The target is a beta-barrel domain-containing outer membrane protein from Vibrionaceae. The site is a stretch of its strands and neighboring loops, and the binder is an antibody Fv.

Target sequence: MERNILLRSVLSGAILAASATASAEGGTTHQWSAGMAFDQDLSAVVELDDKYRLTLGNDGAAFDYVFARGKFDADVPFTWYVGAGAWSEWDHDEFGARVPLGVNWNFHKNWDMYGQVHPELDLHGGAELQIGGALGVKYTF

Starting design: VH: EVQLVESGGGLVQPGGSLRLSCAASGFSVKRSNMNWVRQAPGKGLEWVSWINNFGLITYYADSVKGRFTISRDNAKNSLSLQMNSLRDEDTAVYYCAREVNRDLAPALAVWGQGTTVTVSS VL: DIQMTQSPSSVSASVGDRVTITCRASQGIDKGLAWYQQKPGKAPKFLIYAASSLQSGVPSRFSGSGSGTDFTLTISSLQPEDFATYYCLQTYSFPYTFGGGTKVEIK

Structure prediction before any mutation:
Amino acid sequence: MERNILLRSVLSGAILAASATASAEGGTTHQWSAGMAFDQDLSAVVELDDKYRLTLGNDGAAFDYVFARGKFDADVPFTWYVGAGAWSEWDHDEFGARVPLGVNWNFHKNWDMYGQVHPELDLHGGAELQIGGALGVKYTF
Amino acid sequence: EVQLVESGGGLVQPGGSLRLSCAASGFSVKRSNMNWVRQAPGKGLEWVSWINNFGLITYYADSVKGRFTISRDNAKNSLSLQMNSLRDEDTAVYYCAREVNRDLAPALAVWGQGTTVTVSS
Amino acid sequence: DIQMTQSPSSVSASVGDRVTITCRASQGIDKGLAWYQQKPGKAPKFLIYAASSLQSGVPSRFSGSGSGTDFTLTISSLQPEDFATYYCLQTYSFPYTFGGGTKVEIK
Repeated sequence: MERNILLRSVLSGAILAASATASAEGGTTHQWSAGMAFDQDLSAVVELDDKYRLTLGNDGAAFDYVFARGKFDADVPFTWYVGAGAWSEWDHDEFGARVPLGVNWNFHKNWDMYGQVHPELDLHGGAELQIGGALGVKYTF
Repeated sequence: EVQLVESGGGLVQPGGSLRLSCAASGFSVKRSNMNWVRQAPGKGLEWVSWINNFGLITYYADSVKGRFTISRDNAKNSLSLQMNSLRDEDTAVYYCAREVNRDLAPALAVWGQGTTVTVSS
Repeated sequence: DIQMTQSPSSVSASVGDRVTITCRASQGIDKGLAWYQQKPGKAPKFLIYAASSLQSGVPSRFSGSGSGTDFTLTISSLQPEDFATYYCLQTYSFPYTFGGGTKVEIK
């Protein structure tokens, strides 16, 4: 219970810090995206500048920092991305870290789909290695 | 609390079919690889089947391959074992088990109480 | 397939005795071995993972050792609640395979 409250507080603090950072950058144009995903079960997604992704779902929350993106060698409408993040479940006292490895598809103007797999480290009962996945759609303003 | 509860066992004739279920509570099954293990009366433990957390990869013991099908429904937080073409040697208590991977070594950490399958003429 | 040969098949022992159970794998399995305790009519109880790591809540009189092909479960001072059948399990490769079991009985 207390560790879940602490992790939820850390995630909440990360959201507030990201919001304050965006406000503090004043005069800079920021690109926001919003959407839905299957990640923490059915989830809502908010993303800032294609870098900071917050996922809030039925099972829990995740926050990811995407630090690398690139194109494939072929002329295809897909990009890859790599990130690092944290996750926490609301009810089951599970929490940990993850490494998003994903593909983004810009299938229409301002619309993107993404699919990812992410190795996870579950830190609740000792370090447990797991593999998760997500599939989402987002709209960019 | 983490718990697994098996159901669906019973008496069936050779050649018949049964579907076992395993209900999970206290954890989200979508994060775990899951296993079925059986134990014939007076005998040791025998691993039966495995399914990854996504439900995309499965493995079976040779003794059941082609006859048994493991599946999962993460929305219902449950695991199933469809058993077809049952034989006398399939008589056993069937357990479902949650796999954990600690120190890069998988282990069956959480077990249900088992459900009994009897295959008899 | 990796065969797990567990010995002895049974042990008669008194309370306070040191009991040693071995499992031998037919090929190297690194530390991909777990130990379980089972009492009649009950599901197996998880004792040891990764050959030597003790599961939370398991008494410290239980210990595991080994790597590669030869593995040992040791009960340093047998207690009345330890009379049970013990199994090893390899999870290095599919199919997962159990040892044949070791029944620890009252002398």

All structures and binding outcomes here are computed; none is measured. Numbering is sequential along each chain. Binder residues are marked VH or VL, and unmarked ones belong to the target. Each step mutates the parent, meaning the best design so far.

Step 1 changes VH serine 28 to lysine and VH valine 100 to asparagine. The serine, in CDR-H1, grazes Asp59, Glu89 and His92, while the valine, in CDR-H3, rests against Glu128. The predicted call: worse. The variant has no reliable pose, so its contacts are unknown, and either mutation could be responsible. The starting design remains the parent.

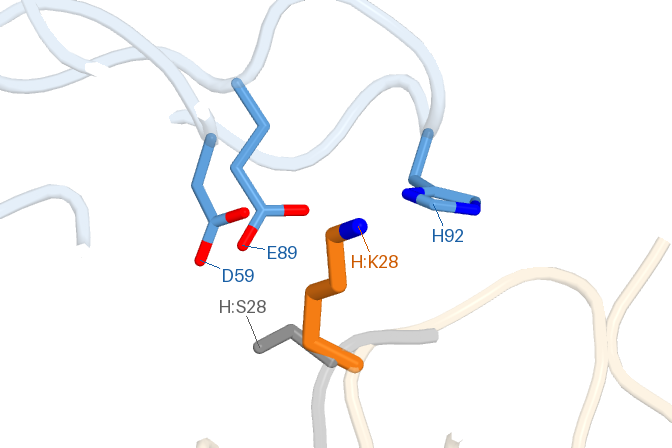
VH serine 28 to lysine near Asp59, Glu89 and His92, with the old side chain gray, the new one orange and target residues blue. Only one of the repeated predictions is pictured each time, with dashes for its possible hydrogen bonds; the text counts only contacts that most of the models share.

Step 2 changes VH glycine 26 to alanine, VH arginine 31 to lysine and VH phenylalanine 54 to leucine. The glycine brushes His92. The arginine hydrogen-bonds to Gln40, lies against Trp87 and Glu89, and forms salt bridges with Glu89 and Glu120. The phenylalanine, in CDR-H2, covers Ile131, Gly132 and Gly133. With these mutations, predicted affinity falls, and no clear pose emerges. Lysine keeps the charge and leucine the hydrophobicity, so the flat shapes of the original groups may matter.

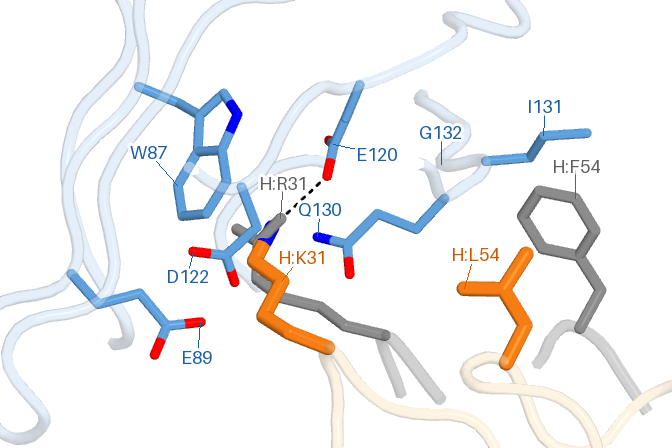
VH arginine 31 to lysine and VH phenylalanine 54 to leucine, with Trp87, Glu89, Glu120 and Ile131.

Step 3 takes VH asparagine 53 to glycine and VH arginine 102 to phenylalanine. The asparagine hydrogen-bonds to the Ile131 backbone, and the arginine lies along Glu128, pairing with its charge. One would expect this variant to bind more weakly than the parent. Its placement is uncertain. Glycine cannot supply a side-chain hydrogen bond and may loosen CDR-H2, but that cannot be separated from the effect of the new ring.

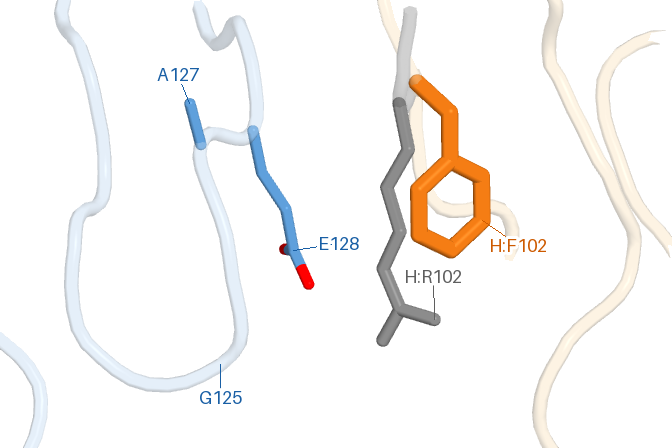
VH arginine 102 to phenylalanine, overlaid on the parent's pose near Gly125, Ala127 and Glu128.

Step 4 changes VH glycine 26 to aspartate, beside His92, and VH lysine 30 to glycine. The lysine forms a salt bridge with Asp59 and a hydrogen bond to the Asp39 backbone. Once these mutations are made, the modelled interaction is undermined. There is no dependable structure, but removing a positive charge and adding a negative one plausibly suits this acidic surface poorly.

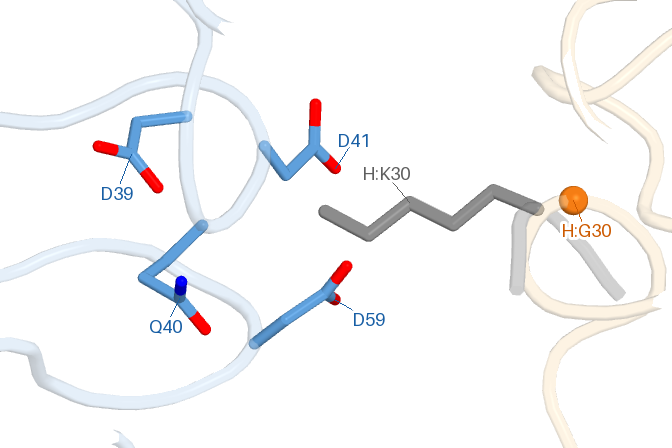
VH lysine 30 to glycine, overlaid on the parent's pose near Asp39, Asp41 and Asp59.

Step 5 combines VH lysine 30 to leucine, VH phenylalanine 54 to histidine and VH aspartate 103 to tryptophan. The lysine pairs with Asp59, the phenylalanine covers Ile131 through Gly133, and the aspartate has no lasting contact. Carrying these, the binder is predicted to attach less firmly. The pose is unresolved, though leucine cannot form a salt bridge and histidine offers a smaller, more polar ring.

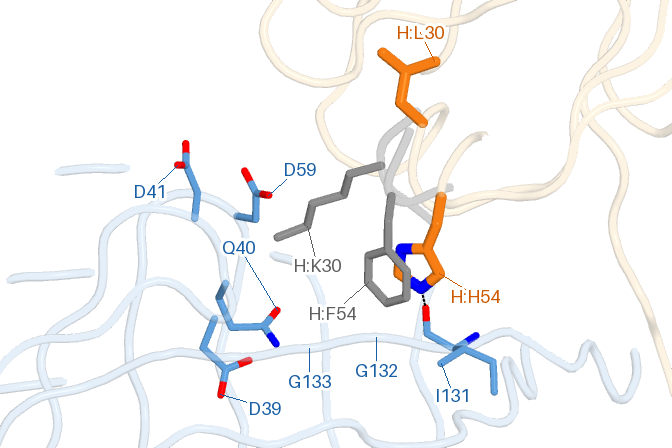
VH phenylalanine 54 to histidine and VH lysine 30 to leucine, with Asp39, Asp59, Ile131 and Gly132.

Step 6 takes VH glycine 26 to asparagine, next to His92, and VH lysine 30 to histidine, replacing the partner of Asp39 and Asp59. The computed call: worse. No trustworthy pose results. Histidine is shorter than lysine and mostly neutral, so it is probably a poor substitute opposite an aspartate.

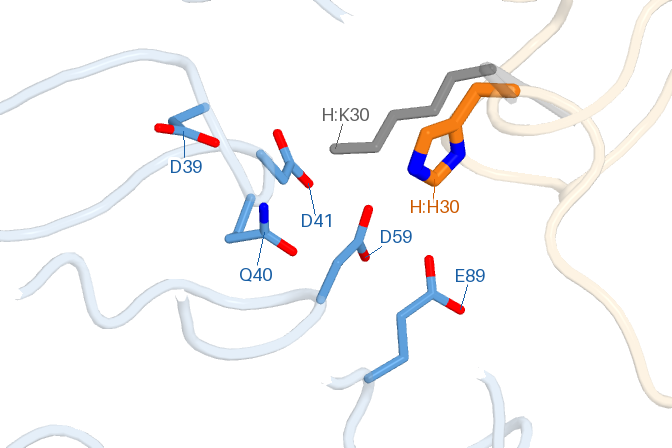
VH lysine 30 to histidine, with Asp39, Asp41 and Asp59.

Step 7 changes VH phenylalanine 27 to leucine and VH arginine 102 to glutamate. The ring only skims His92, while the arginine pairs with Glu128. Modified this way, the binder loses predicted affinity. Its contacts cannot be assigned, but repulsion between the new glutamate and Glu128 is a reasonable guess.

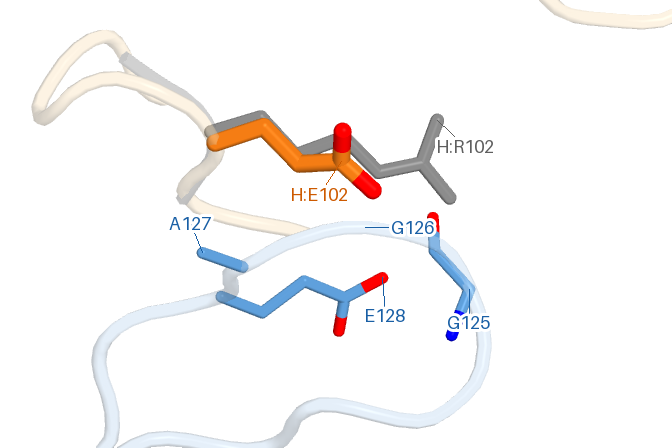
VH arginine 102 to glutamate, overlaid on the parent's pose near Gly125 through Glu128.

Step 8 pairs VH phenylalanine 54 to leucine with VH valine 100 to leucine, altering the residues that rest on Ile131 through Gly133 and on Glu128, respectively. One would expect weaker binding than the parent's, and the variant settles into no definite pose. Glycines leave a strand's backbone exposed, and a flat ring may cover it better than a branched chain does.

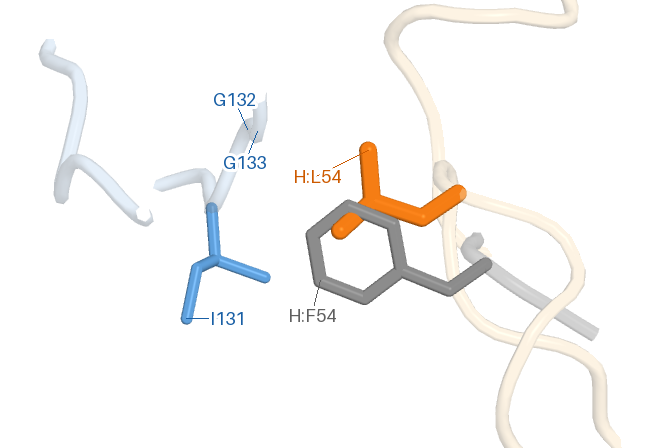
VH phenylalanine 54 to leucine, with Ile131, Gly132 and Gly133.

Step 9 again takes VH phenylalanine 54 to leucine over that strand, now with VH threonine 58 to isoleucine, at a position without regular target contact. Once both are made, the predicted interaction weakens, and the pose is again uncertain. Losing the phenylalanine recurs among the weaker variants, which casts suspicion on it, although it is never tested alone.

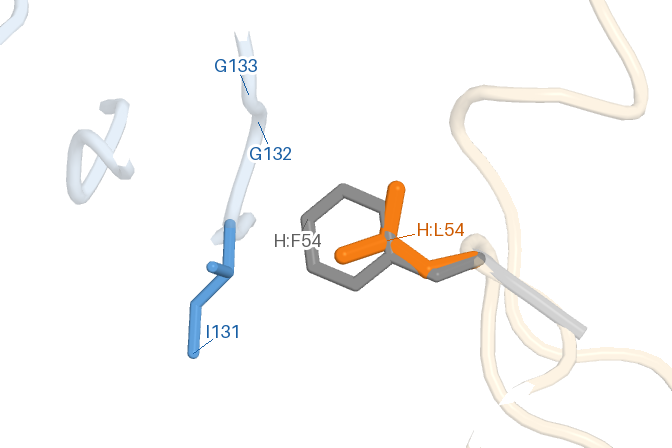
VH phenylalanine 54 to leucine, overlaid on the parent's pose near Ile131 through Gly133.

Step 10 changes VH serine 28 to glutamine, VH arginine 98 to histidine and VH aspartate 103 to valine. The serine lightly touches Asp59, Glu89 and His92, the arginine just reaches Glu94 and Glu128, and the aspartate has no steady partner. Carrying these, the binder is expected to attach less firmly. With such faint original contacts and no reliable new pose, the cause is unclear.

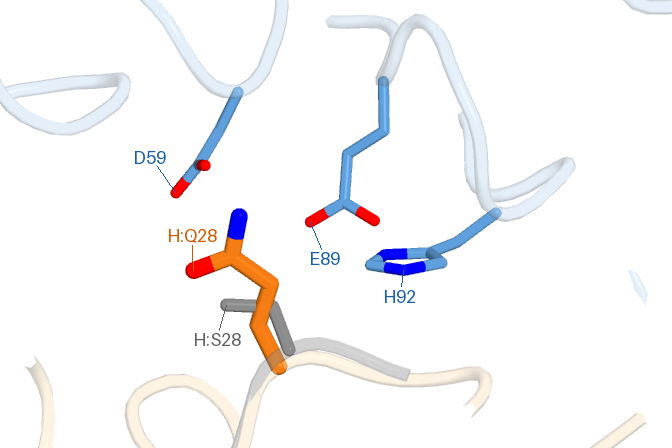
VH serine 28 to glutamine, overlaid on the parent's pose near Asp59, Glu89 and His92.

Step 11 takes VH serine 28 to threonine and VH lysine 30 to tyrosine. The serine grazes Asp59, which the lysine holds in a salt bridge. The predicted call: worse. No convincing pose is found, but as with glycine, leucine and histidine at VH 30, the missing positive charge is a likely contributor. The parent is still the starting design.

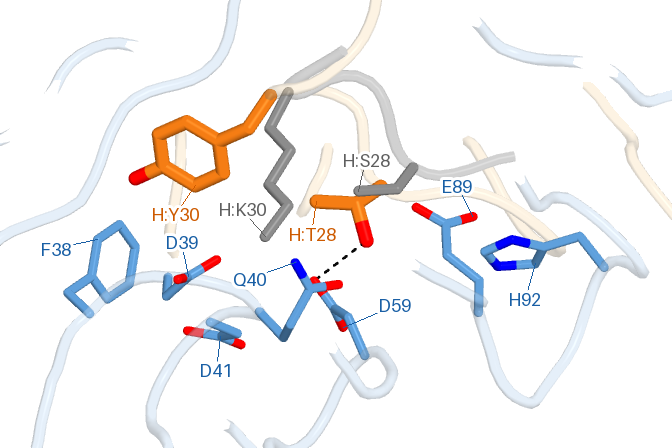
VH lysine 30 to tyrosine and VH serine 28 to threonine, with Asp39, Asp59, Glu89 and His92.

Step 12 changes VH asparagine 101 to isoleucine and VL aspartate 30 to serine. The asparagine, in CDR-H3, hydrogen-bonds backbone to backbone with Leu129, while the aspartate, in CDR-L1, makes no persistent contact. Through these mutations, predicted affinity rises, and the variant becomes the parent.

VH Ile101 keeps the backbone bond and adds side-chain packing against Leu129, whereas VL Ser30 remains unengaged. Placing a hydrophobic, strand-favoring residue beside a leucine is the likelier explanation, though removing a negative charge from VL could also help.

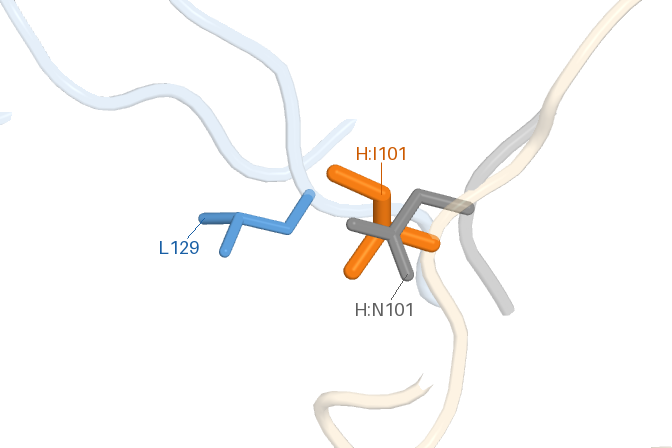
VH asparagine 101 to isoleucine, with Leu129.

Step 13 combines VH lysine 30 to asparagine, VH arginine 31 to aspartate and VH valine 100 to serine. In this parent the lysine pairs with Asp59 and the valine leans on Glu128. The arginine bridges to Glu89 and Glu120 while lying against Trp87, Glu89 and Gln130. One would expect this variant to bind far more weakly, and it is dropped. It cannot be placed reliably, but the new side chains cannot make those salt bridges, and the aspartate probably repels the glutamates.

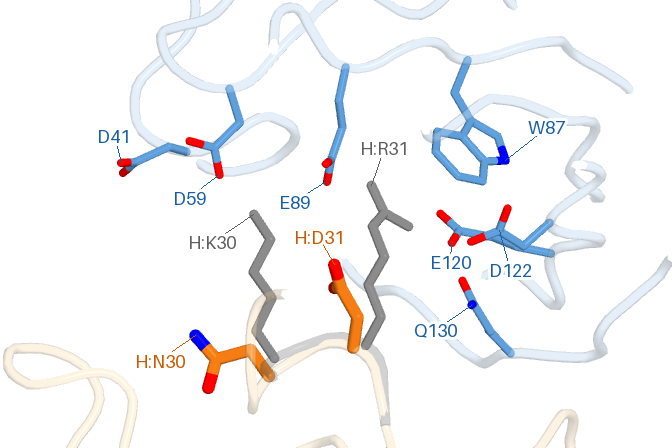
VH arginine 31 to aspartate and VH lysine 30 to asparagine, overlaid on the parent's pose near Asp59, Trp87, Glu89 and Glu120.

Step 14 changes VH valine 29 to phenylalanine and VH serine 32 to arginine in CDR-H1, plus VH alanine 109 to asparagine in CDR-H3. None of the old residues touches the target consistently. Once these are made, the modelled interaction is greatly strengthened, and all three carry forward.

VH Arg32 forms salt bridges with Glu94, Asp122 and Glu128, while VH Phe29 and VH Asn109 find no steady partner. Elsewhere, VH Ser28 gains hydrogen bonds to Glu89 and, through its backbone, to Glu94. VH Arg102 gains one to the Gly125 backbone, and VH Arg98 loses a salt bridge with Glu128. The new arginine probably drives the gain, since its long side chain brings positive charge into an acidic cluster beyond serine's reach. The other mutations may still help shape the loops.

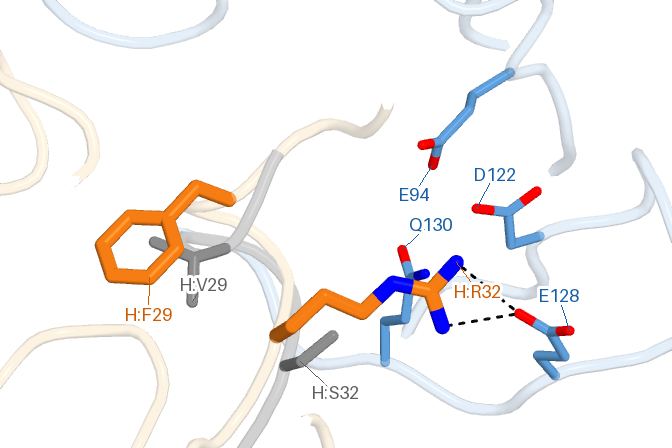
VH serine 32 to arginine and VH valine 29 to phenylalanine, with Glu94, Asp122, Glu128 and Gln130.

Step 15 takes VH arginine 31 to leucine, VH valine 100 to arginine and VH isoleucine 101 to valine. The old residues engage Glu89 and Glu120, Glu128, and Leu129, respectively. Carrying these, the binder is predicted to attach much less firmly, so the parent stays. Without a credible pose, the best guess is that losing the VH Arg31 salt bridges is costly. An arginine added elsewhere does not rescue the combination.

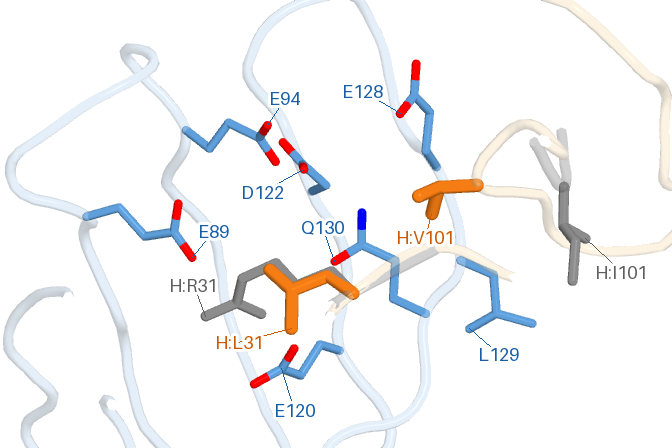
VH arginine 31 to leucine and VH isoleucine 101 to valine, overlaid on the parent's pose near Glu89, Glu120 and Leu129.

Step 16 changes VH arginine 102 to tryptophan and returns VH asparagine 109 to alanine. The arginine lies against Glu128, forms a salt bridge with it and hydrogen-bonds to the Gly125 backbone. The asparagine has no stable contact. The computed call: better, making this the parent.

VH Trp102 keeps only the packing against Glu128, and VH Ala109 stays out of the interface, so the contacts alone do not explain the gain. Perhaps the broad indole covers more surface, and charge is dispensable here with VH Arg32 already pairing with Glu128. The phenylalanine in step 3 lacks that support and comes with a different companion mutation.

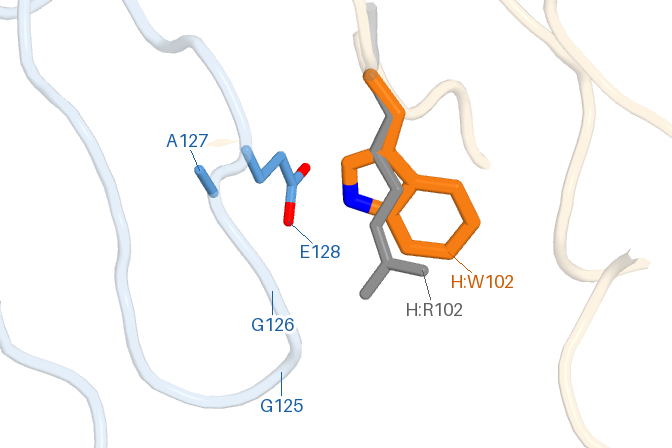
VH arginine 102 to tryptophan, with Gly125 through Glu128.

Step 17 combines VH phenylalanine 27 to leucine, VH serine 28 to arginine and VH leucine 104 to isoleucine. The phenylalanine brushes His92 and Glu94, the serine hydrogen-bonds to Glu89 and Glu94, and the leucine grazes Leu129. With these mutations, predicted affinity falls, and they are not kept.

VH Arg28 forms salt bridges with Glu89 and Glu120, hydrogen-bonds to Gln130, presses against Trp87, Glu89 and Glu94, and retains the backbone bond to Glu94. VH Leu27 keeps its light contacts, while VH Ile104 loses touch. The pose shifts, and VH Arg31 gives up its Trp87 packing and Glu89 salt bridge to lie against Glu120 and Gly132. The new arginine seems to compete for a spot that is already well filled.

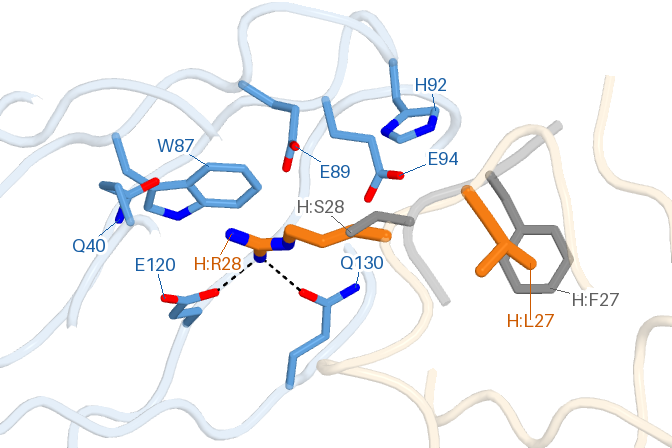
VH serine 28 to arginine and VH phenylalanine 27 to leucine, with Trp87, Glu89, Glu94, Glu120 and Gln130.

The best design overall comes from step 16. It has a confidently modelled interface and is predicted to bind far better than the start, from which it differs by VH Phe29, VH Arg32, VH Ile101, VH Trp102 and VL Ser30.

Final design: VH: EVQLVESGGGLVQPGGSLRLSCAASGFSFKRRNMNWVRQAPGKGLEWVSWINNFGLITYYADSVKGRFTISRDNAKNSLSLQMNSLRDEDTAVYYCAREVIWDLAPALAVWGQGTTVTVSS VL: DIQMTQSPSSVSASVGDRVTITCRASQGISKGLAWYQQKPGKAPKFLIYAASSLQSGVPSRFSGSGSGTDFTLTISSLQPEDFATYYCLQTYSFPYTFGGGTKVEIK

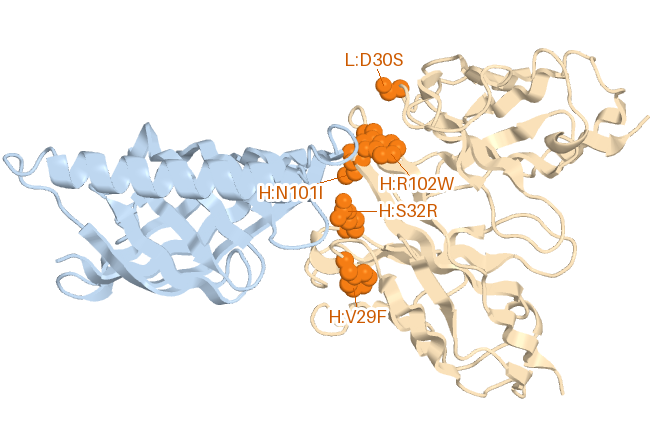
The final complex, with the target pale blue, the binder pale orange and side chains that differ from the start as orange spheres.

The predictions favor well-placed positive charges in CDR-H1: VH Lys30 facing Asp59, VH Arg31 against Trp87, Glu89 and Glu120, and VH Arg32 among Glu94, Asp122 and Glu128. Beside them, they favor a small hydrogen-bonding serine at VH 28. Along the strand from Glu128 to Gly133, the preference is mostly for hydrophobic packing, with VH Val100 and VH Trp102 on Glu128, VH Ile101 on Leu129 and VH Phe54 over Ile131 and the glycines. VH Asn53 and the backbone of VH Ile101 add hydrogen bonds to that strand.

The predictions disfavor neutralizing or reversing the CDR-H1 charges, facing Glu128 with an acid, replacing VH Phe54, and crowding VH Arg31 with a long side chain at VH 28. Because every step changes several residues together, each of these preferences remains an inference.